Biochemist: The target is a PB1 domain-containing protein from Panagrolaimidae: MDDSLVPSDAVHIKWHHNGSHWHRFSFPADGLDYTCFVDFLKSVEPDFNGQIYYVDDEGDQIRISSTASIDELIRIAFSMQLKVVYLHSGDESTA

The starting binder is a nanobody, numbered straight along its chain: QVQLQESGGGLVQPGGSLRLSCAASGRLSSDGLMSWFRQAPGKEREFVATASRRGGPTFYADSVQGRFTVSRDNAKNTVYLQMNSLKPEDTAVYYCAIFQYDYYGKGLNYWGQGTQVTVSS

The predicted pose of the binder on its target:
Amino acid sequence: MDDSLVPSDAVHIKWHHNGSHWHRFSFPADGLDYTCFVDFLKSVEPDFNGQIYYVDDEGDQIRISSTASIDELIRIAFSMQLKVVYLHSGDESTA
Amino acid sequence: QVQLQESGGGLVQPGGSLRLSCAASGRLSSDGLMSWFRQAPGKEREFVATASRRGGPTFYADSVQGRFTVSRDNAKNTVYLQMNSLKPEDTAVYYCAIFQYDYYGKGLNYWGQGTQVTVSS
């Protein structure tokens, strides 16, 4: 693949914490350790309790709970050509 | 128990570059995170970039992706922020932060005093 035609090899995130705090960030598409990701989120939002999820292509809430979960998120983001992956954390996804 | 000193801020024209440094000392964890945050007048503090001390991935706010590069020198316990293609909206006080766990396993952020970056013509 000609890399000059691909704008980025990063996963772009829009993170909604507790229904009121929004963050936009990215990480490299070649993988991310779960513990590192949790530590990063805690460093940004001190009250983050470790529970985070996304909504997949079937409409299901998929919890990110391991490095395997992150690997699956990366695979889905690129297979579906998502420009942004929406992540949610906090008490209620319906709030 | 952790002390952070930022340096390298200043006044720069749009399109210019600056390199910020943050030297850390004290009871540093080998696996903590070193980050940059910024706060513009009248706005909330926002995340800019993070480098893991374990050699893990880097994270960037989308607003700086492709323009800023975070790096670290583990021998000096120093993190750097190379800021290129600066825009007026990058004007802020930039804070260095360390996230690490204390003895009881509680995650704590330690903050420096900040360094002013002003981007104007």
């Amino acid at each position: 693949m000609d890399d000059s035609l691909v704008p980025s090899d990063a996963v772009h995130i829009k993170w909604h914490h507790n229904g009121s705090h929004w963050h936009r960030f990215s990480f490299p598409a070649d993988g991310l350790d779960y513990t590192c990701f949790v530590d990063f989120l805690k460093s940004v939002e001190p009250d983050f309790n470790g529970q985070i999820y996304y909504v997949d292509d079937e409409g299901d809430q998929i919890r990110i709970s391991s490095t395997a979960s992150i690997d699956e998120l990366i695979r889905i983001a690129f297979s579906m050509q998502l420009k942004v992956v929406y992540l949610h954390s906090g008490d209620e996804s319906t709030a | 128990q952790v002390q952070l000193q930022e340096s390298g801020g200043g006044l720069v024209q749009p399109g210019g570059s600056l390199r910020l440094s943050c030297a850390a000392s004290g009871r540093l964890s080998s696996d903590g995170l070193m980050s940059w945050f910024r706060q513009a007048p009248g706005k909330e503090r926002e995340f800019v970039a993070t480098a893991s001390r374990r050699g893990g991935p880097t994270f960037y706010a989308d607003s700086v992706q492709g323009r800023f590069t975070v790096s670290r020198d583990n021998a000096k316990n120093t993190v750097y922020l190379q800021m290129n293609s600066l825009k007026p909206e990058d004007t802020a006080v930039y804070y260095c932060a360390i996230f690490q766990y204390d003895y009881y396993g509680k995650g704590l952020n330690y903050w420096g005093q900040g360094t002013q970056v002003t981007v104007s013509s």

How does it sit?

Structural biologist: All the structures here, and every verdict on a sequence change, come from computation rather than measurement. The nanobody covers a target helix and a neighbouring strand. Its Leu33, Phe37, Phe47, Thr50, Pro57 and Phe59 meet a largely hydrophobic surface that includes the target's Leu32, Cys36, Phe40 and Val44. Framework residues Tyr60, Asp62 and Gln65 hydrogen-bond to the target's strands, while Phe99, Tyr101 and Asn109 in CDR3 lie along the helix.

Biochemist: Is binding impaired by F59I?

Structural biologist: Yes, severely, the prediction says. Phe59 in CDR2 rests against the target's Phe25, Phe27, Leu32, Cys36, Phe37 and Phe40, whereas the mutant has no reliable pose. Isoleucine is hydrophobic too, but probably cannot fill this aromatic pocket as a flat ring does.

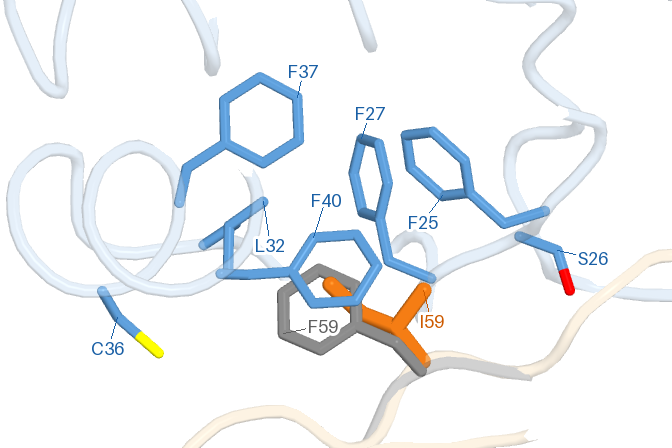
F59I overlaid on the earlier pose, with the old side chain gray, the new one orange, and target residues including Phe25, Phe27 and Phe40 blue. Only one of the repeated predictions is pictured each time, with dashes for its possible hydrogen bonds; the text goes by what most predictions agree on, which may be fewer bonds.

Biochemist: Good or bad for binding: R54L/L108I?

Structural biologist: Good, in the prediction, and this becomes the current lead. Neither position 54 in CDR2 nor 108 in CDR3 keeps a steady hold on the target, before or after. The contacts don't explain the gain, and neither edit can be credited alone.

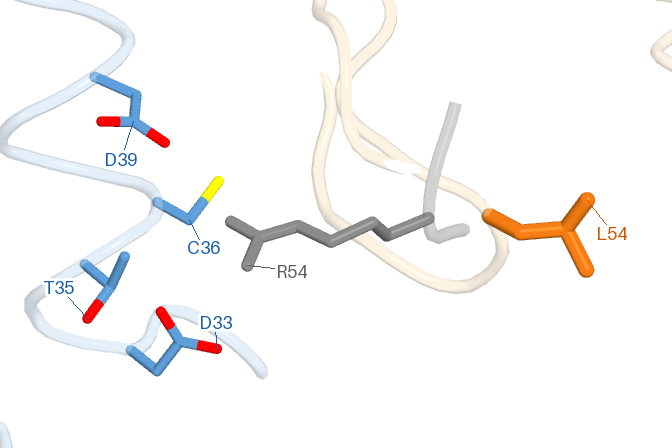
R54L with the target's Asp33, Thr35, Cys36 and Asp39.

Biochemist: Does T50F/N109L strengthen binding to the target?

Structural biologist: No, predicted binding is far weaker than the current lead's. Thr50 in CDR2 lies against the target's Phe40, and Asn109 hydrogen-bonds to the backbone of its Ser43. The mutant cannot be placed confidently. The new ring may crowd the interface, and leucine's side chain cannot hydrogen-bond, so either could be responsible.

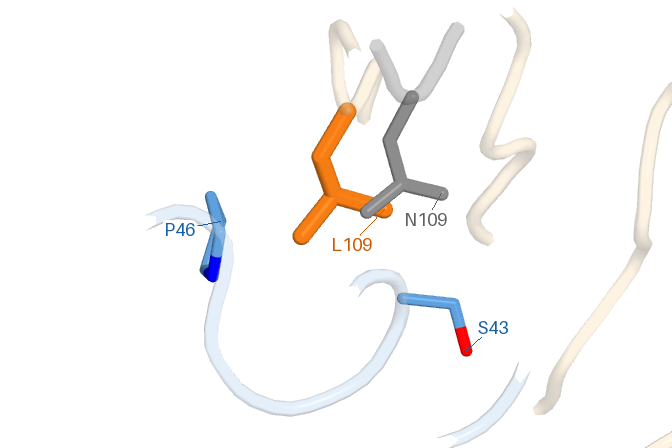
N109L with the target's Ser43 and Pro46.

Biochemist: Is binding impaired by P57I?

Structural biologist: Yes, a large loss is predicted. Pro57 nestles against the target's Pro28, Leu32 and Cys36, and with isoleucine the docking becomes uncertain. Proline's compact ring may both fit that surface and hold CDR2 in shape.

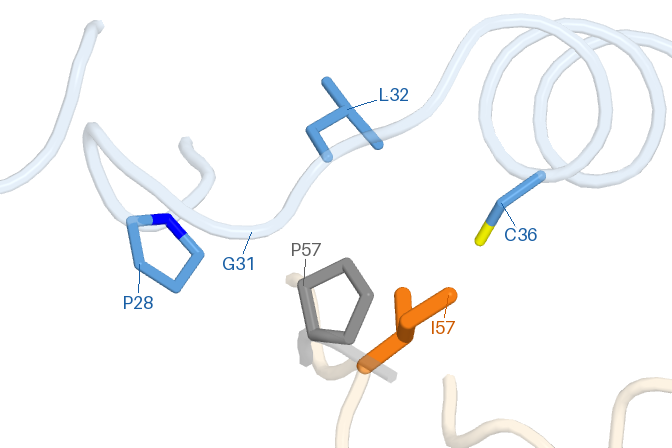
P57I overlaid on the earlier pose, with the target's Pro28, Leu32 and Cys36.

Biochemist: Good or bad for binding: F99Y?

Structural biologist: Very bad, computationally. Phe99 lies along the target helix at Asp39, Lys42 and Ser43, but the tyrosine version finds no dependable pose. The only addition is a hydroxyl, which suggests a close fit with little room to spare.

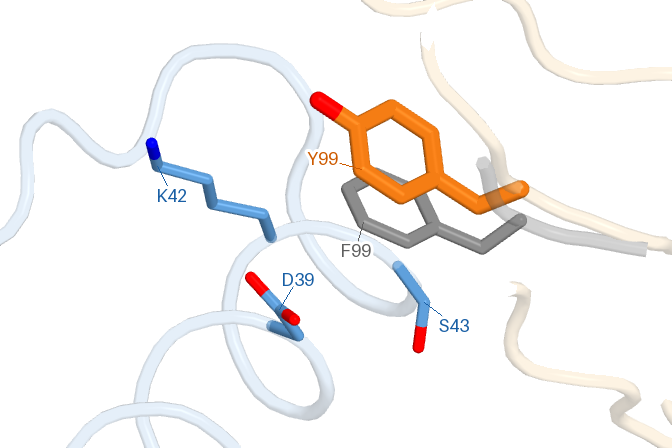
F99Y overlaid on the earlier pose, with the target's Asp39, Lys42 and Ser43.

Biochemist: Does L33E strengthen binding?

Structural biologist: No, it is expected to weaken it greatly. Leu33 in CDR1 leans on the target's Asp39 and Phe40, and no convincing complex emerges with glutamate. A negative charge beside an aspartate and an aromatic ring is plausibly a poor substitute for that packing.

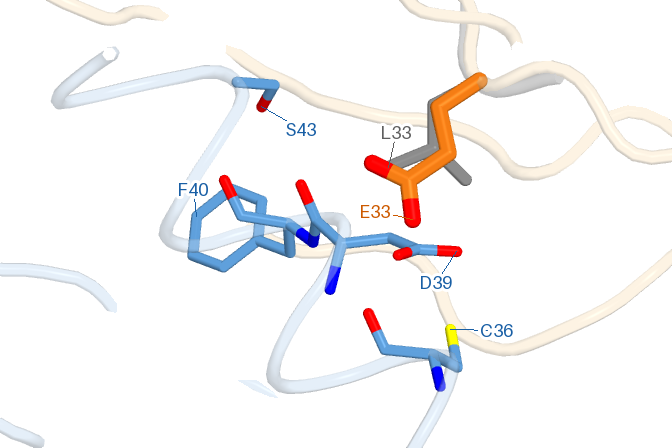
L33E overlaid on the earlier pose, with the target's Cys36, Asp39, Phe40 and Ser43.

Biochemist: Is binding impaired by T50F/N109K?

Structural biologist: Yes, heavily, in the prediction. Phe50 keeps the contact with the target's Phe40 and adds Ser43. Lys109 hydrogen-bonds to the target backbone at Val44 as well as Ser43, and touches Pro46. The binder's Asp62 also gains a bond to Ser26, and its Phe99 reaches Pro46. But its Leu33 loses the target's Phe40, Pro57 loses Leu32, and Phe59 loses Phe25. The new contacts seem to come at the expense of the hydrophobic core.

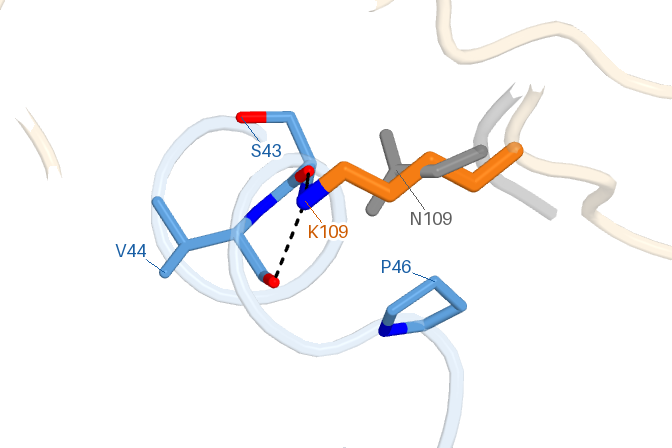
N109K with the old binder overlaid on the new pose, beside the target's Ser43, Val44 and Pro46.

Biochemist: Good or bad for binding: T50I?

Structural biologist: Bad, by a wide predicted margin. Threonine sits against the target's Phe40, while isoleucine leaves the pose unresolved. Together with the Phe50 mutants, this suggests the position needs something small, or needs threonine's hydroxyl.

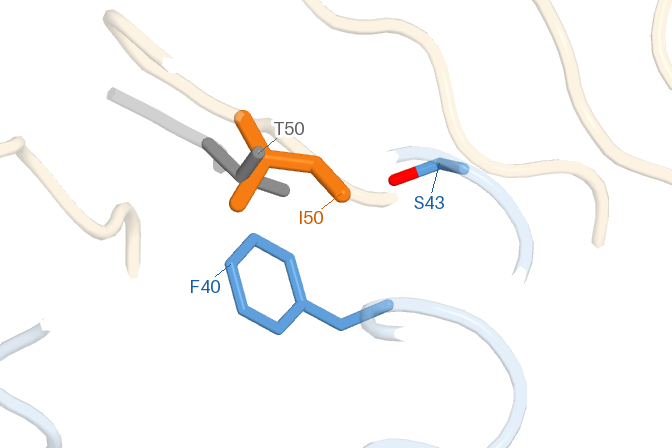
T50I with the target's Phe40 and Ser43.

Biochemist: Does F59S/Y101L strengthen binding?

Structural biologist: No, modelled binding falls sharply, with no trustworthy pose. Serine would leave the target's aromatic pocket largely empty, and leucine cannot reproduce Tyr101's hydrogen bond to the target's Asp39. The F59I result makes position 59 a suspect, but the effects aren't separated.

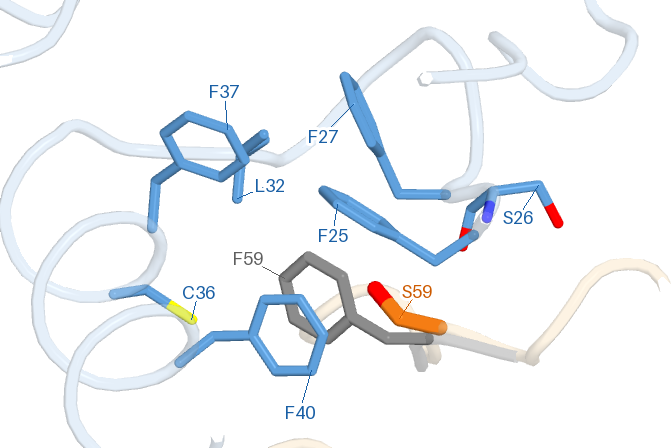
F59S overlaid on the earlier pose, with target residues including Phe25, Phe27, Phe37 and Phe40.

Biochemist: Is binding impaired by R53F?

Structural biologist: Yes, the computed loss is large. Arg53 in CDR2 only grazes the target's Asp33 and Cys36, yet the mutant has no well-defined placement. A positive charge near that aspartate may matter more than the light contact implies.

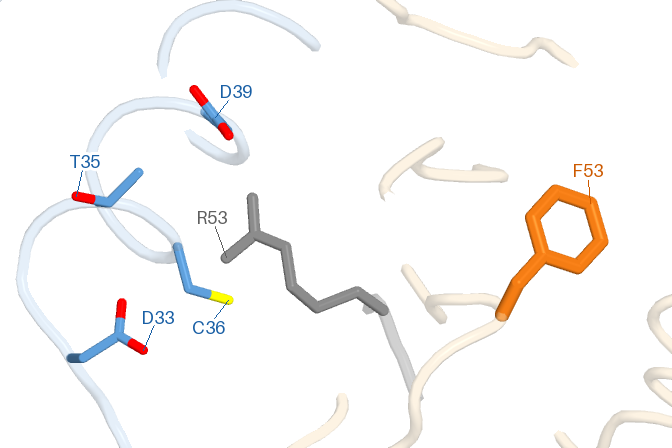
R53F overlaid on the earlier pose, with the target's Asp33, Thr35, Cys36 and Asp39.

Biochemist: Good or bad for binding: F59I, now on the current lead?

Structural biologist: Predicted to be very bad here too. Without the ring among the target's Phe25, Phe27, Phe37 and Phe40, the pose is again uncertain. R54L/L108I does not compensate.

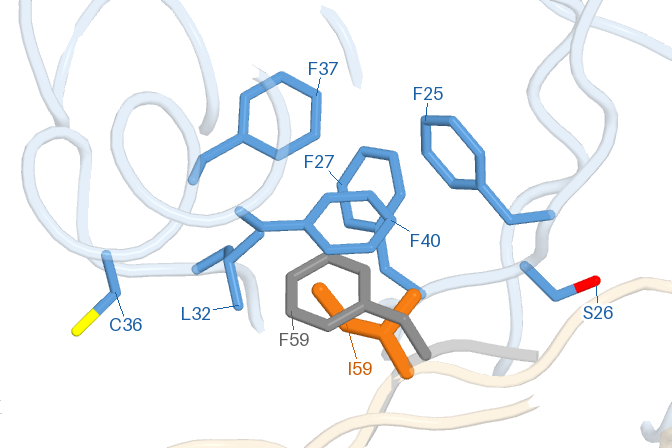
F59I with target residues including Phe25, Phe27, Phe37 and Phe40.

Biochemist: Does T58M strengthen binding?

Structural biologist: No, it is predicted to be much weaker. Thr58 in CDR2 merely brushes the target's Ser26, Phe27 and Pro28, but methionine gives no credible pose. Lying between Pro57 and Phe59, the threonine may help position them.

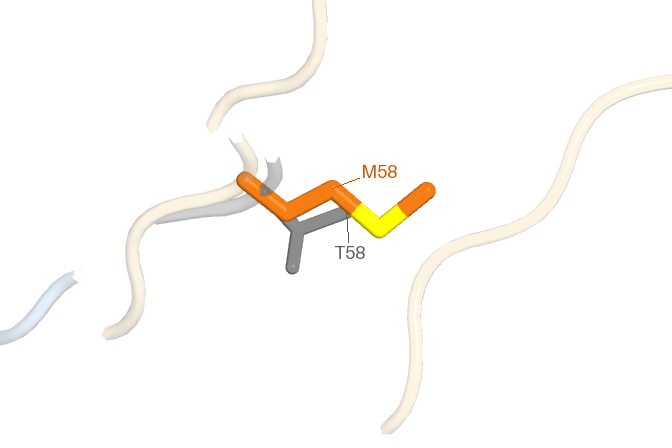
T58M overlaid on the earlier pose, with no target residue close enough to be drawn.

Biochemist: Is binding impaired by T58I?

Structural biologist: Yes, greatly, according to the prediction. Isoleucine skims the same target residues as threonine, so the contacts offer no explanation. It keeps threonine's branching, which hints that the hydroxyl or the small size is what counts.

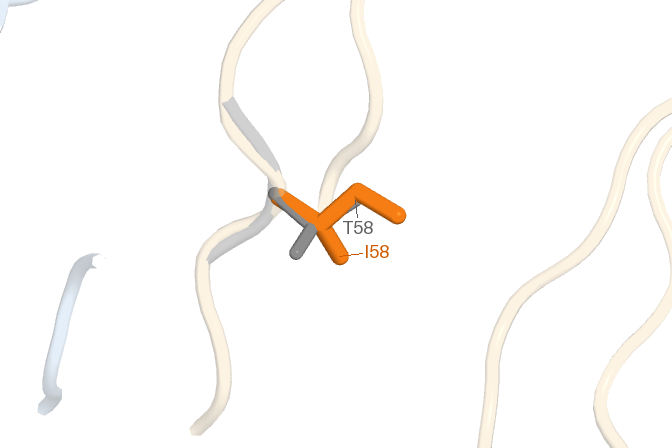
T58I, with no target residue close enough to be drawn.

Biochemist: Good or bad for binding: P57G/I108E?

Structural biologist: Bad, with a steep predicted drop and no settled pose. Glycine removes the ring that meets the target's Pro28, Leu32 and Cys36, and probably loosens CDR2. Ile108 has no steady target contact to lose, though a new charge there could still contribute.

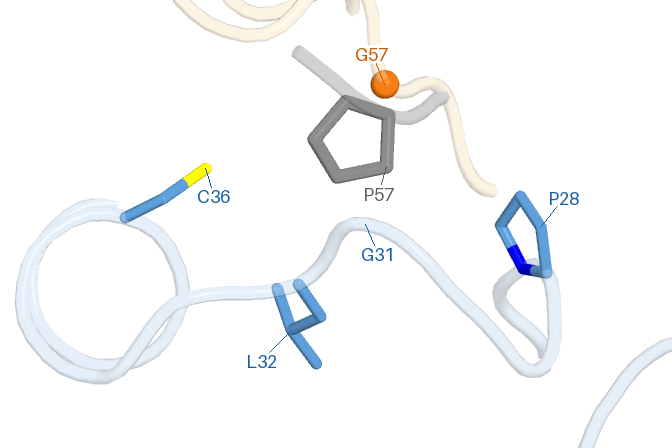
P57G overlaid on the earlier pose, with the target's Pro28, Leu32 and Cys36.

Biochemist: Does P57A/F99L strengthen binding?

Structural biologist: No, expected binding is far weaker, and the docking is unreliable. Alanine offers less surface to the target's Pro28, Leu32 and Cys36, while leucine lacks the flat face that Phe99 lays on the helix. Either loss might be enough.

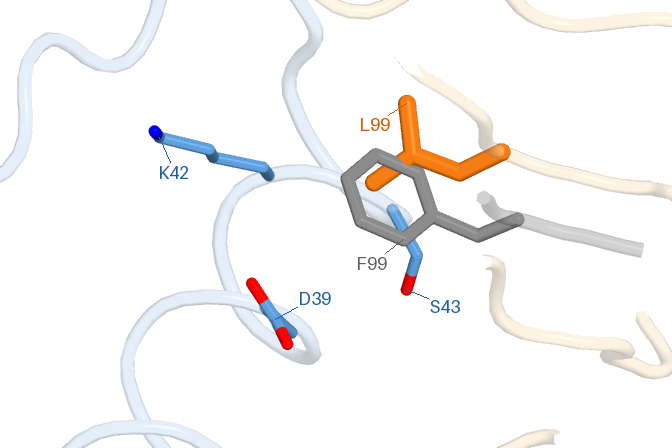
F99L with the target's Asp39, Lys42 and Ser43.

Biochemist: Is binding impaired by L33I/T58V?

Structural biologist: Yes, badly, in the prediction, which yields no firm pose. Isoleucine moves the branch point of the side chain facing the target's Asp39 and Phe40. Valine keeps threonine's shape but drops its hydroxyl. Both edits look conservative, and their effects can't be told apart.

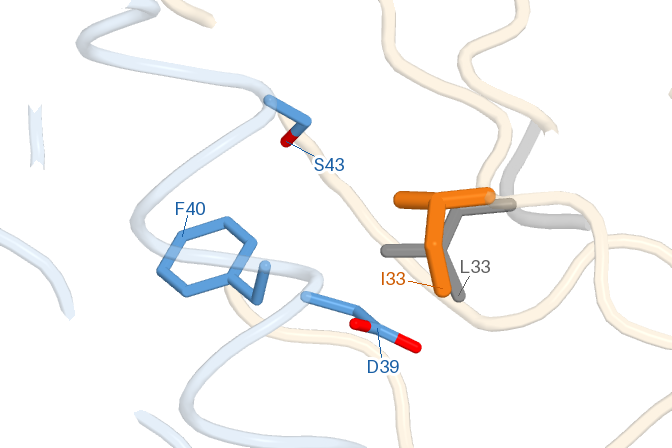
L33I overlaid on the earlier pose, with the target's Asp39, Phe40 and Ser43.

Biochemist: Good or bad for binding: Y101D/N109R?

Structural biologist: Very bad, as modelled. Tyr101 packs against and hydrogen-bonds to the target's Asp39, whereas Asp101 makes no lasting contact, perhaps because like charges repel. Arg109 only brushes the target's Ser43, without asparagine's bond to the backbone. Both CDR3 attachments are lost together.

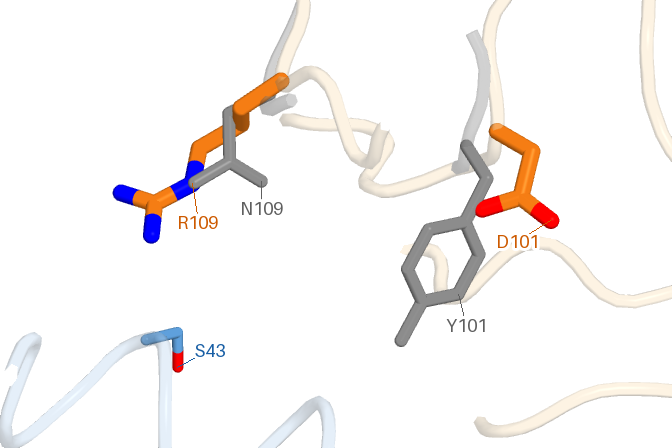
Y101D/N109R with the old binder overlaid on the new pose, beside the target's Ser43.

Biochemist: Does Y101R strengthen binding?

Structural biologist: Yes, predicted binding is stronger, and this mutant becomes the current lead. Tyrosine's hydrogen bond and packing give way to a salt bridge with the target's Asp39, so complementary charge is the likely benefit. The binder's Phe37 also regains the contact with the target's Val44 seen in the starting design.

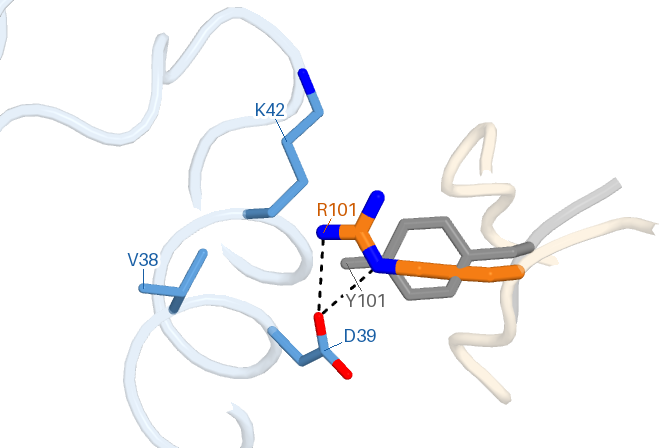
Y101R with the target's Val38, Asp39 and Lys42.

Biochemist: Is binding impaired by G107P?

Structural biologist: Yes, it is predicted to be weaker, so the current lead stays. Neither glycine nor proline at this CDR3 position holds the target steadily. However, the binder's Phe99 loses the target's Asp39 and Lys42, and its Phe37 loses Val44. Proline restricts the backbone and may reshape the loop.

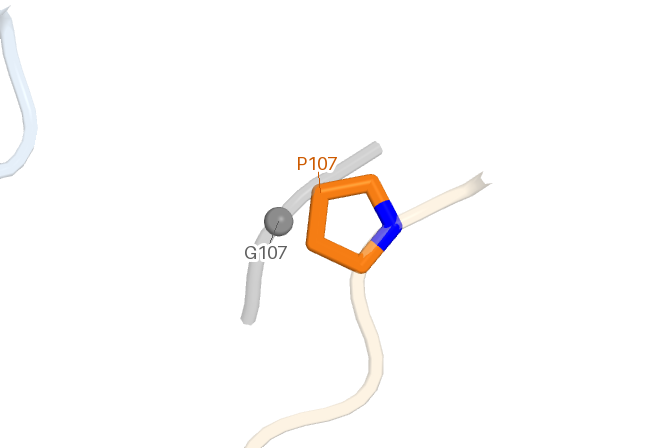
G107P, with no target residue close enough to be drawn.

Biochemist: Which design is best overall?

Structural biologist: The one carrying R54L/Y101R/L108I, which is predicted to bind far better than the start: QVQLQESGGGLVQPGGSLRLSCAASGRLSSDGLMSWFRQAPGKEREFVATASRLGGPTFYADSVQGRFTVSRDNAKNTVYLQMNSLKPEDTAVYYCAIFQRDYYGKGINYWGQGTQVTVSS

Its modelled interface is confident. The hydrophobic core persists, with Phe47 now also reaching the target's Phe25. Arg53 and Arg101 form salt bridges with the target's Asp33 and Asp39, respectively.

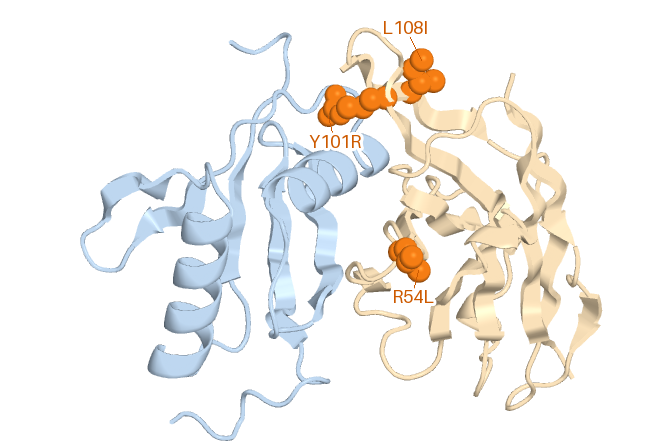
The whole final complex, with the target pale blue, the binder pale orange and the side chains that differ from the start as orange spheres.

Biochemist: So what does this target want from a binder?

Structural biologist: The predictions favor a closely fitted hydrophobic core with positive charges facing the target's Asp33 and Asp39. On the binder, that means Phe59 in the aromatic pocket, Pro57 beside it, a small Thr50 and Leu33 against the target's Phe40, Phe99 along the helix, and arginines at 53 and 101. They also favor keeping Thr58 and a flexible Gly107, though these hardly meet the target, if at all.

The framework's Phe37 and Phe47 cover the target's Val44, and Tyr60, Asp62 and Gln65 bond to its strands, but none of these is tested by an edit. Asn109's bond to the target backbone looks worth keeping, although that position only changes alongside others.

The predictions argue against acidic side chains facing the target's Asp39, extra bulk at binder position 50, and new contacts gained at the core's expense. Even conservative swaps in that core fare poorly, so exact shape appears to matter as much as hydrophobicity.